# Editing an antibody Fv against archaeal ribosomal protein eL33

The target is eL33, a protein of the large ribosomal subunit in Archaea, and the binder is an antibody Fv.

Target sequence: MKGIILNYARGKHNQRNHHMLIEIEGVKSREEASRFIGRKVIWKSKTGKKIMGKIVKPHGEKGVVRARFDIGLPGQALGDEVLIR

Starting Fv: VH: EVQLVQSGAEVKKPGESLKISCKGSGYNVKTSRLSWVRQMPGKGLEWMGFIIFSRNTANYAPSFQGQVTISADKSISTAYLQWSSLKASDTAMYYCARLRFRGPKGPDYSWGQGTLVTVSS VL: DIQMTQSPSSLSASVGDRVTITCRASQSVDDYLAWYQQKPGKAPKLLIYAASSLLSGVPSRFSGSGSGTDFTLTISSLQPEDFATYYCQQLDDLPFTFGQGTKVEIK

The site combines strand residues such as Leu6, Glu23, Trp43 and Lys49, loop residues such as Arg16, Lys46, Pro74 and Leu78, and the helical pair Gly75 and Gln76. Numbering is sequential along each chain and follows no antibody scheme. Binder residues are labelled heavy-chain or light-chain.

All structures and binding outcomes described here are computed predictions rather than measurements. Each candidate is built on and compared with the parent sequence, the best design up to that point.

## Heavy-chain Arg102Ser and light-chain Asp92Gly

These edits fall in CDR-H3 and CDR-L3. The starting Fv cannot be placed reliably on the target, so the original contacts are unknown. Checked in silico, the pair looks like a large upgrade and becomes the parent sequence. The serine rests against target Trp43 and Ser45 and hydrogen-bonds to Asp80, while the glycine forms a main-chain hydrogen bond with target Gly75. Smaller, uncharged residues may let the loops approach, though neither edit can be credited alone.

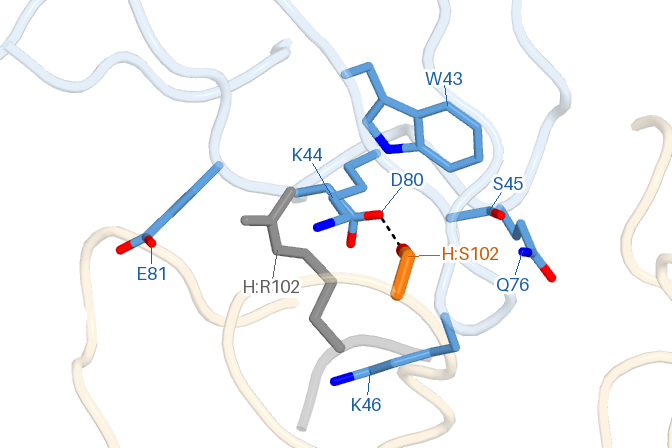
Heavy-chain Arg102Ser is shown with the old side chain in gray, the new in orange, and target residues including Trp43, Ser45 and Asp80 in blue. These views use one predicted model apiece and draw its polar contacts as dashes; some don't hold up in repeat predictions, and the text doesn't count them.

## Light-chain Leu91Gly and Asp93Glu

In CDR-L3, the leucine lies against target Gln76 and shares a backbone hydrogen bond with it, while the aspartate grazes Gly75. In this model, the edits appear to leave the Fv worse at binding, and they are dropped. The glycine bonds to the backbones of target Gly75 and Gln76, and the glutamate meets Gln15. These contacts may not repay the lost packing around Gln76.

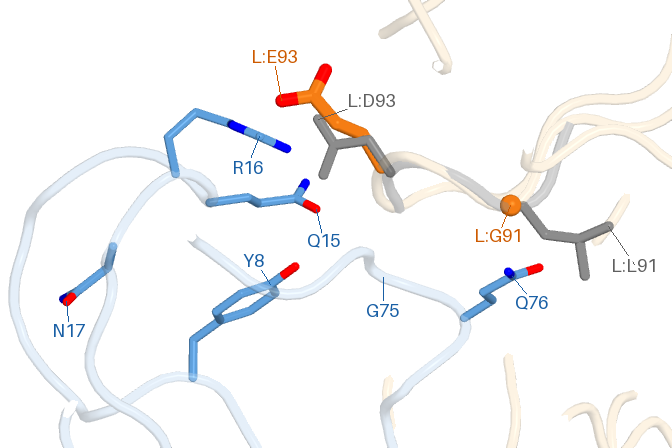
Light-chain Leu91Gly and Asp93Glu appear with target Gln15, Arg16, Gly75 and Gln76.

## Heavy-chain Phe50Arg and Ser54Ala

In CDR-H2, the phenylalanine contacts target Leu78, and the serine sits at the edge of Ile4, Leu6 and Glu23. From what the model says, the pair likely diminishes binding greatly, so the parent sequence stands. No reliable complex emerges. A charge beside the nonpolar Leu78 is a plausible cause.

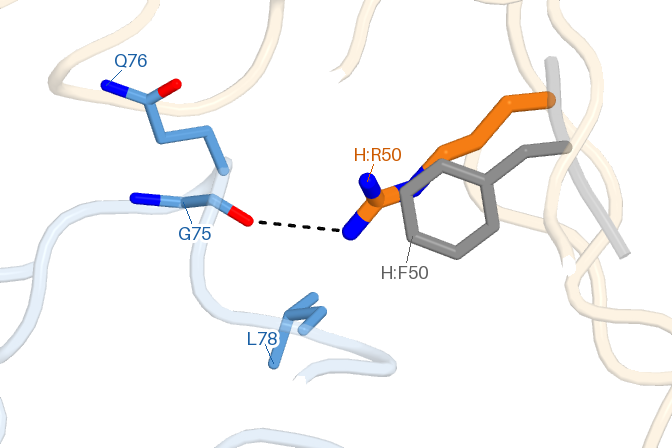
Heavy-chain Phe50Arg is drawn with target Gly75, Gln76 and Leu78.

## Heavy-chain Gly106Asn and light-chain Tyr32Asn

The CDR-H3 glycine brushes target Lys46, and the CDR-L1 tyrosine covers Pro74 and Gln76. Under these edits, predicted affinity holds steady, and neither is kept. Heavy-chain Asn106 finds no lasting partner, but light-chain Asn32 hydrogen-bonds to target Gln76, perhaps offsetting the loss of the ring.

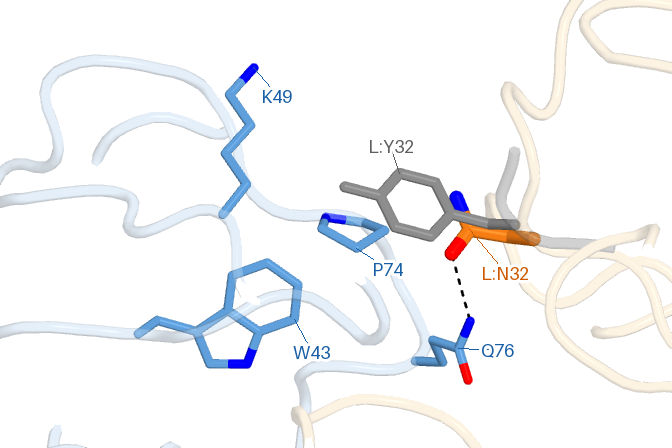
Light-chain Tyr32Asn appears with target Lys49, Pro74 and Gln76.

## Heavy-chain Ser54Gln and light-chain Asp30Tyr

The serine skims target Ile4, Leu6 and Glu23, while the CDR-L1 aspartate just reaches Lys49. In silico, this candidate looks like a downgrade and is set aside. The glutamine meets target Ile4, the tyrosine makes no stable contact, and heavy-chain Arg55 loses its hydrogen bond to the target Lys62 backbone. That loss may contribute, although contacts are also gained elsewhere.

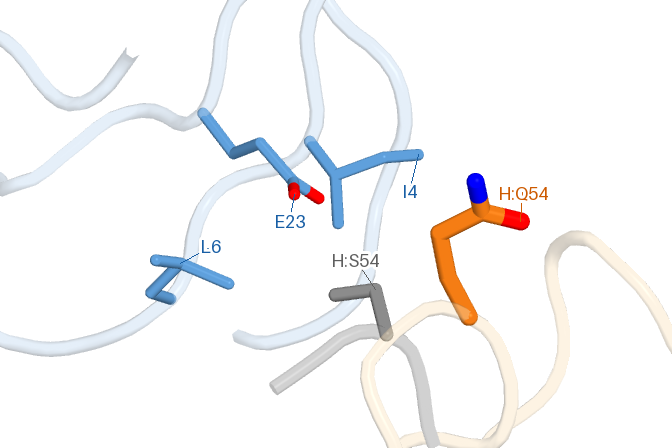
Heavy-chain Ser54Gln is shown with target Ile4, Leu6 and Glu23.

## Heavy-chain Arg33Tyr and light-chain Gly92Tyr

The CDR-H1 arginine hydrogen-bonds to the backbone of target Gln76 and Leu78, leans on Gln76 and forms a salt bridge with Asp80. The glycine bonds to target Gly75. In this model, the edits appear to weaken binding and are discarded. Light-chain Tyr92 retains the backbone bond, but heavy-chain Tyr33 disengages. A neutral ring probably cannot replace a flexible, charged donor reaching toward backbone carbonyls.

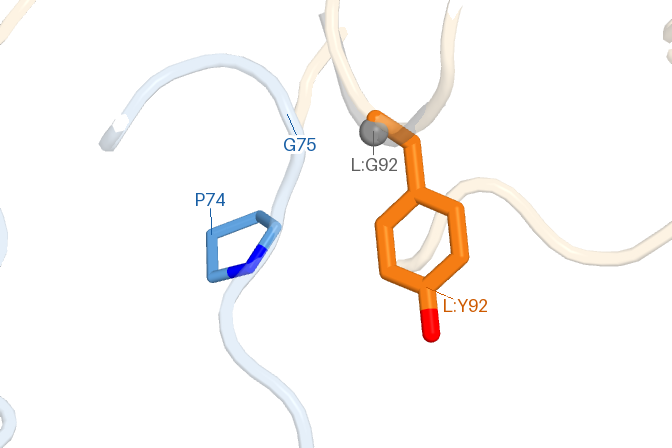
Light-chain Gly92Tyr is drawn with target Pro74 and Gly75.

## Heavy-chain Arg33Lys and Pro104Ser

The same arginine, engaged with target Gln76, Leu78 and Asp80, changes alongside a CDR-H3 proline that grazes Lys46. According to the model, the pair likely enhances binding, and both edits enter the parent sequence. Lysine preserves the backbone bonds and salt bridge, the serine has no persistent contact, and light-chain Tyr32 gains a hydrogen bond to target Lys49. A slimmer cation or a more flexible loop could account for the gain.

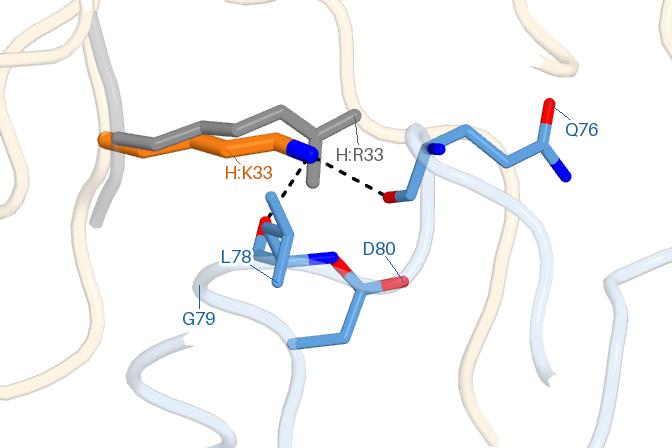
Heavy-chain Arg33Lys appears with target Gln76, Leu78, Gly79 and Asp80.

## Light-chain Asp31Asn and Tyr32Asp

Both CDR-L1 residues hold target Lys49, the aspartate by a salt bridge and the tyrosine by a hydrogen bond. The ring also covers Pro74 and Gln76. Under these edits, computed affinity falls sharply, and the parent sequence stays. The asparagine only brushes target Thr47, and the new aspartate bonds to Gln76. Since removing the ring is tolerated in an earlier candidate, the lost salt bridge or relocated charge may matter more.

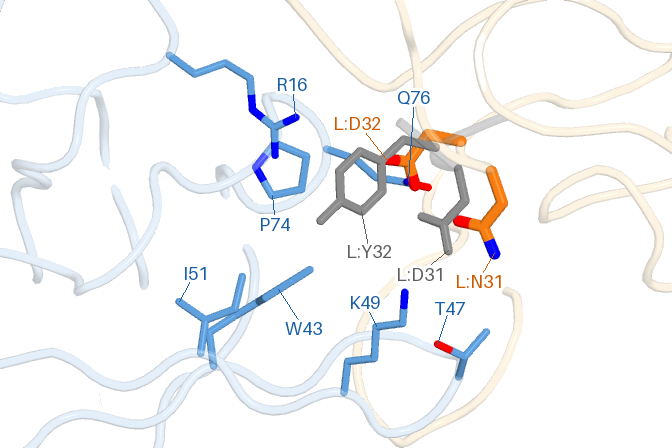
Light-chain Asp31Asn and Tyr32Asp are shown with target Thr47, Lys49, Pro74 and Gln76.

## Heavy-chain Ser54Val and Gly103Arg

The serine lightly contacts target Ile4, Leu6 and Glu23, and the CDR-H3 glycine shares a backbone hydrogen bond with Lys44. Checked in silico, the pair looks like a wash and is not retained. Valine settles against target Ile4 and Glu23, while arginine gives up the Lys44 bond. Better CDR-H2 packing may balance a looser CDR-H3.

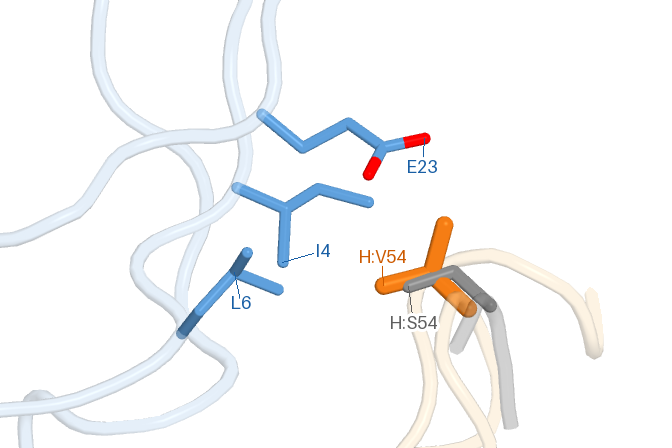
Heavy-chain Ser54Val is drawn with target Ile4, Leu6 and Glu23.

## Heavy-chain Ser102Asn and light-chain Asp93Tyr

The serine engages target Trp43, Lys46 and Asp80, and the aspartate now forms a salt bridge with Arg16. In this model, the edits appear to leave binding no better or worse, so neither is adopted. The asparagine loses its hold, whereas the tyrosine lies along target Gln15 and Arg16. Aromatic packing may compensate for the lost polar contacts.

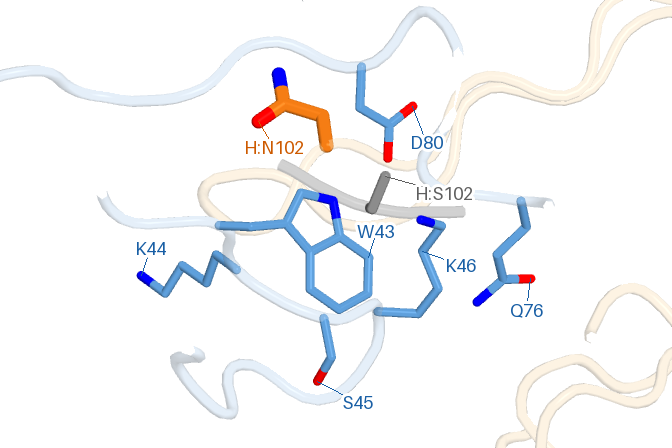
Heavy-chain Ser102Asn appears with target Trp43, Lys46 and Asp80.

## Heavy-chain Thr31Ile and light-chain Ala50Gln

The CDR-H1 threonine rests on target Glu81, and the CDR-L2 alanine scarcely reaches Thr47. From what the model says, the pair likely has no effect on binding, and the parent sequence is unchanged. The isoleucine has no stable partner, while the glutamine contacts and hydrogen-bonds to target Thr47, suggesting an even exchange.

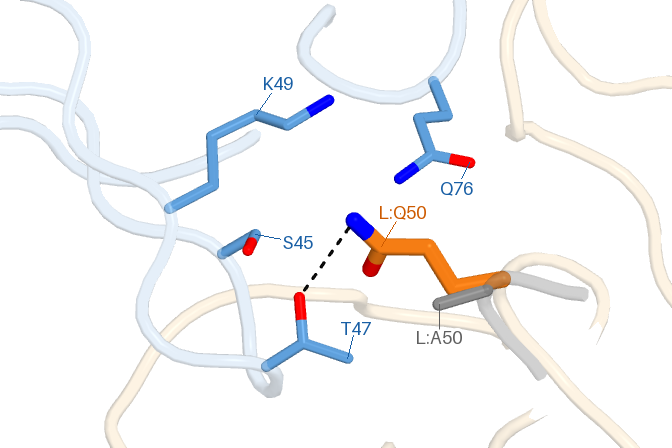
Light-chain Ala50Gln is shown with target Ser45, Thr47 and Lys49.

## Heavy-chain Phe50Leu and Pro107Ala

The phenylalanine sits against target Leu78, and the CDR-H3 proline skims Lys46. Under these edits, modelled affinity holds steady, and they are not carried forward. Neither new residue maintains contact, but heavy-chain Ile52 now meets target Leu78, possibly standing in for the ring.

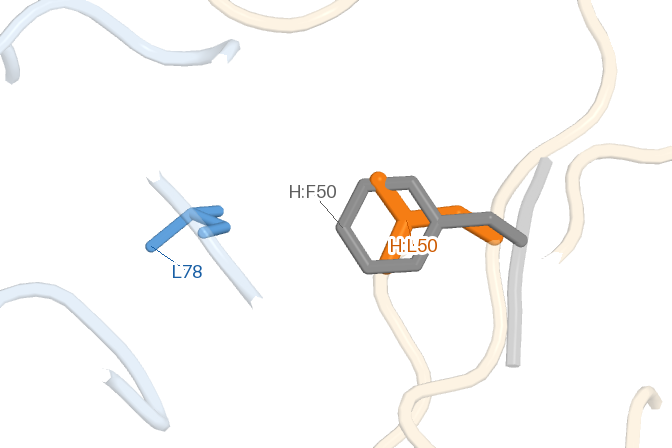
Heavy-chain Phe50Leu is drawn with target Leu78.

## Heavy-chain Arg100Ile and Pro107Ala

This CDR-H3 arginine lies near the like charge of target Lys46, which the proline also grazes. In silico, the pair looks like a downgrade and is dropped. Both replacements brush target Lys46, and the isoleucine also brushes Gln76. The alanine is tolerated in the preceding candidate, which points toward the arginine's removal, but the contacts do not explain the loss.

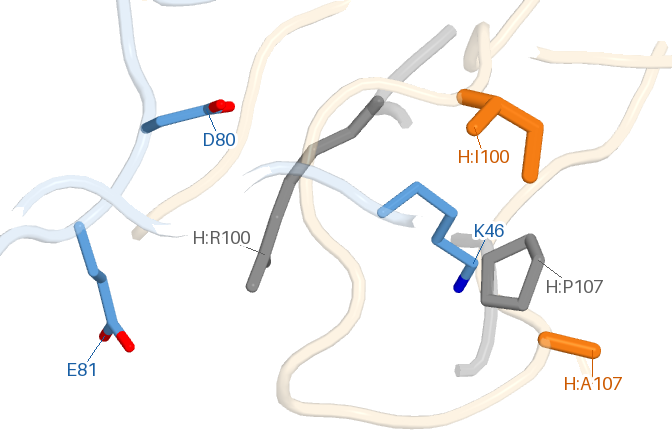
Heavy-chain Arg100Ile and Pro107Ala appear with target Lys46, Asp80 and Glu81.

## Light-chain Leu91Asp and Phe96Met

These CDR-L3 residues cover the target's helical pair, leucine on Gln76 and phenylalanine on Gly75. In this model, the edits appear to leave the Fv far worse at binding, and they are rejected. The aspartate keeps the contacts with target Gln76 and adds a hydrogen bond, but the methionine leaves Gly75, and CDR-H3 loses contacts with Trp43, Lys44 and Asp80. Burying a carboxylate and removing the ring could both be costly.

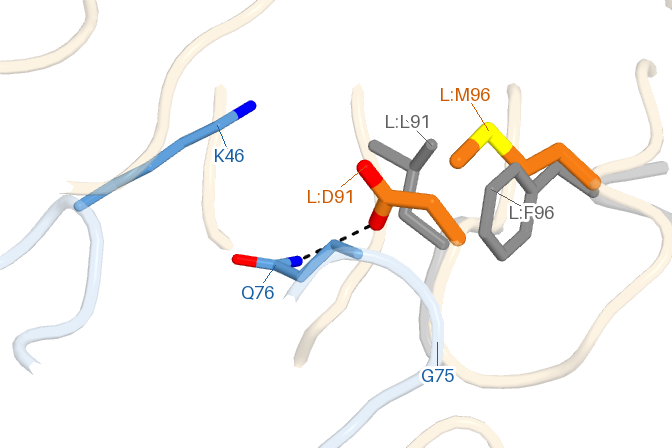
Light-chain Leu91Asp and Phe96Met are shown with target Lys46, Gly75 and Gln76.

## Light-chain Tyr32Asn and Leu91Tyr

Both original side chains press against target Gln76, and the tyrosine also engages Pro74 and Lys49. According to the model, the pair likely diminishes binding severely, so the parent sequence remains. The Fv no longer adopts a dependable position. Because the asparagine is tolerated in an earlier background, crowding by light-chain Tyr91 is the likelier cause, though the edits may act together.

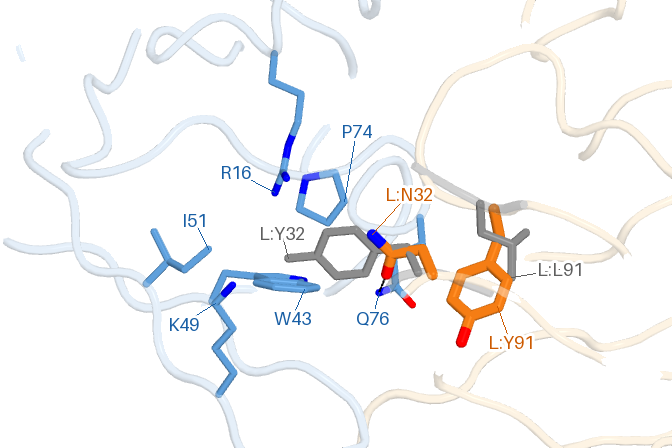
Light-chain Tyr32Asn and Leu91Tyr are drawn with target Lys49, Pro74 and Gln76.

## Heavy-chain Thr57Val and Ala58Ile

Neither original CDR-H2 residue consistently touches the target. Under these edits, predicted affinity goes up, and both join the parent sequence. Valine lies against target Leu6, while the new isoleucine remains out of contact. Heavy-chain Ile52 meets target Leu78 and light-chain Gly92 bonds to target Arg16, although the salt bridge to Lys49 is lost. Exchanging a hydroxyl for a methyl plausibly suits this nonpolar patch, but the isoleucine may contribute indirectly.

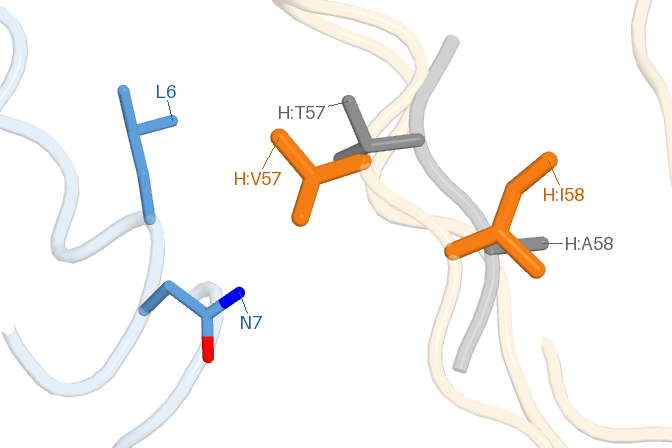
Heavy-chain Thr57Val and Ala58Ile appear with target Leu6 and Asn7.

## Heavy-chain Ser54His and light-chain Gly92Phe

The serine borders target Ile4, Leu6 and Glu23, and the glycine backbone bonds to Arg16 and Gly75. Checked in silico, the pair looks like a downgrade and is not kept. Histidine contacts target Ile4 and hydrogen-bonds to Glu23. Phenylalanine retains the Gly75 bond but trades the Arg16 bond for packing, and light-chain Asp30 shifts its salt bridge from target Arg16 to Lys49. Disturbing the polar network around Arg16 may outweigh the added contacts.

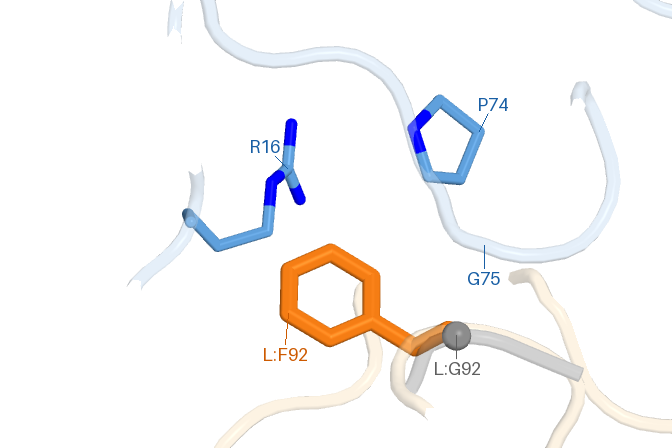
Light-chain Gly92Phe is shown with target Arg16, Pro74 and Gly75.

## The resulting design

The best design carries heavy-chain Arg33Lys, Thr57Val, Ala58Ile, Arg102Ser and Pro104Ser with light-chain Asp92Gly. It is predicted to bind far better than the starting Fv, through a confidently modelled interface.

Final Fv: VH: EVQLVQSGAEVKKPGESLKISCKGSGYNVKTSKLSWVRQMPGKGLEWMGFIIFSRNVINYAPSFQGQVTISADKSISTAYLQWSSLKASDTAMYYCARLRFSGSKGPDYSWGQGTLVTVSS VL: DIQMTQSPSSLSASVGDRVTITCRASQSVDDYLAWYQQKPGKAPKLLIYAASSLLSGVPSRFSGSGSGTDFTLTISSLQPEDFATYYCQQLGDLPFTFGQGTKVEIK

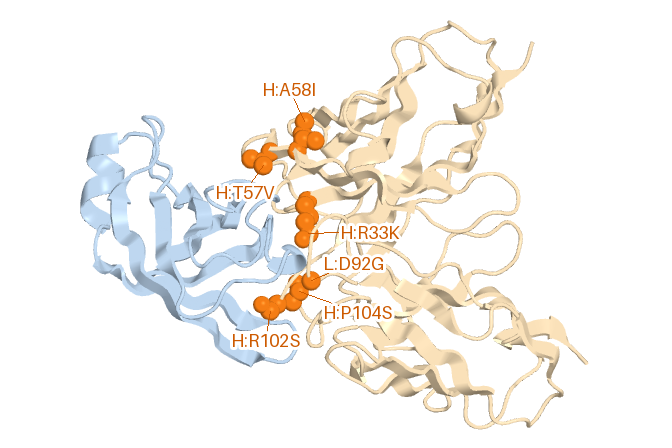
The whole final complex shows the target in pale blue, the binder in pale orange, and side chains that differ from the start as orange spheres.

The predictions favor a binder centred on the target stretch from Pro74 to Leu78. Heavy-chain position 33 suits a cationic donor, here lysine, directed at the target backbone. Light-chain Tyr32, Leu91 and Phe96 provide the surrounding packing, and light-chain Gly92 bonds through its main chain. Target Leu6 and Leu78 suit nonpolar partners, supplied by heavy-chain Phe50, Ile52 and Val57 and light-chain Leu94. Complementary charges complete the interface, with heavy-chain Arg55 on target Glu23 and light-chain Asp30 and Asp93 on target Arg16.

Because the edits come in pairs, cautions about single positions remain inferences. The predictions disfavor replacing light-chain Leu91, placing an aromatic ring at light-chain position 92, or moving the negative charge from light-chain position 31 to 32. In the heavy chain, they disfavor tyrosine at 33, arginine at 50 and isoleucine at 100. Several other CDR-H3 positions tolerate change, while no candidate that enlarges heavy-chain Ser54 improves predicted binding, despite the added contact.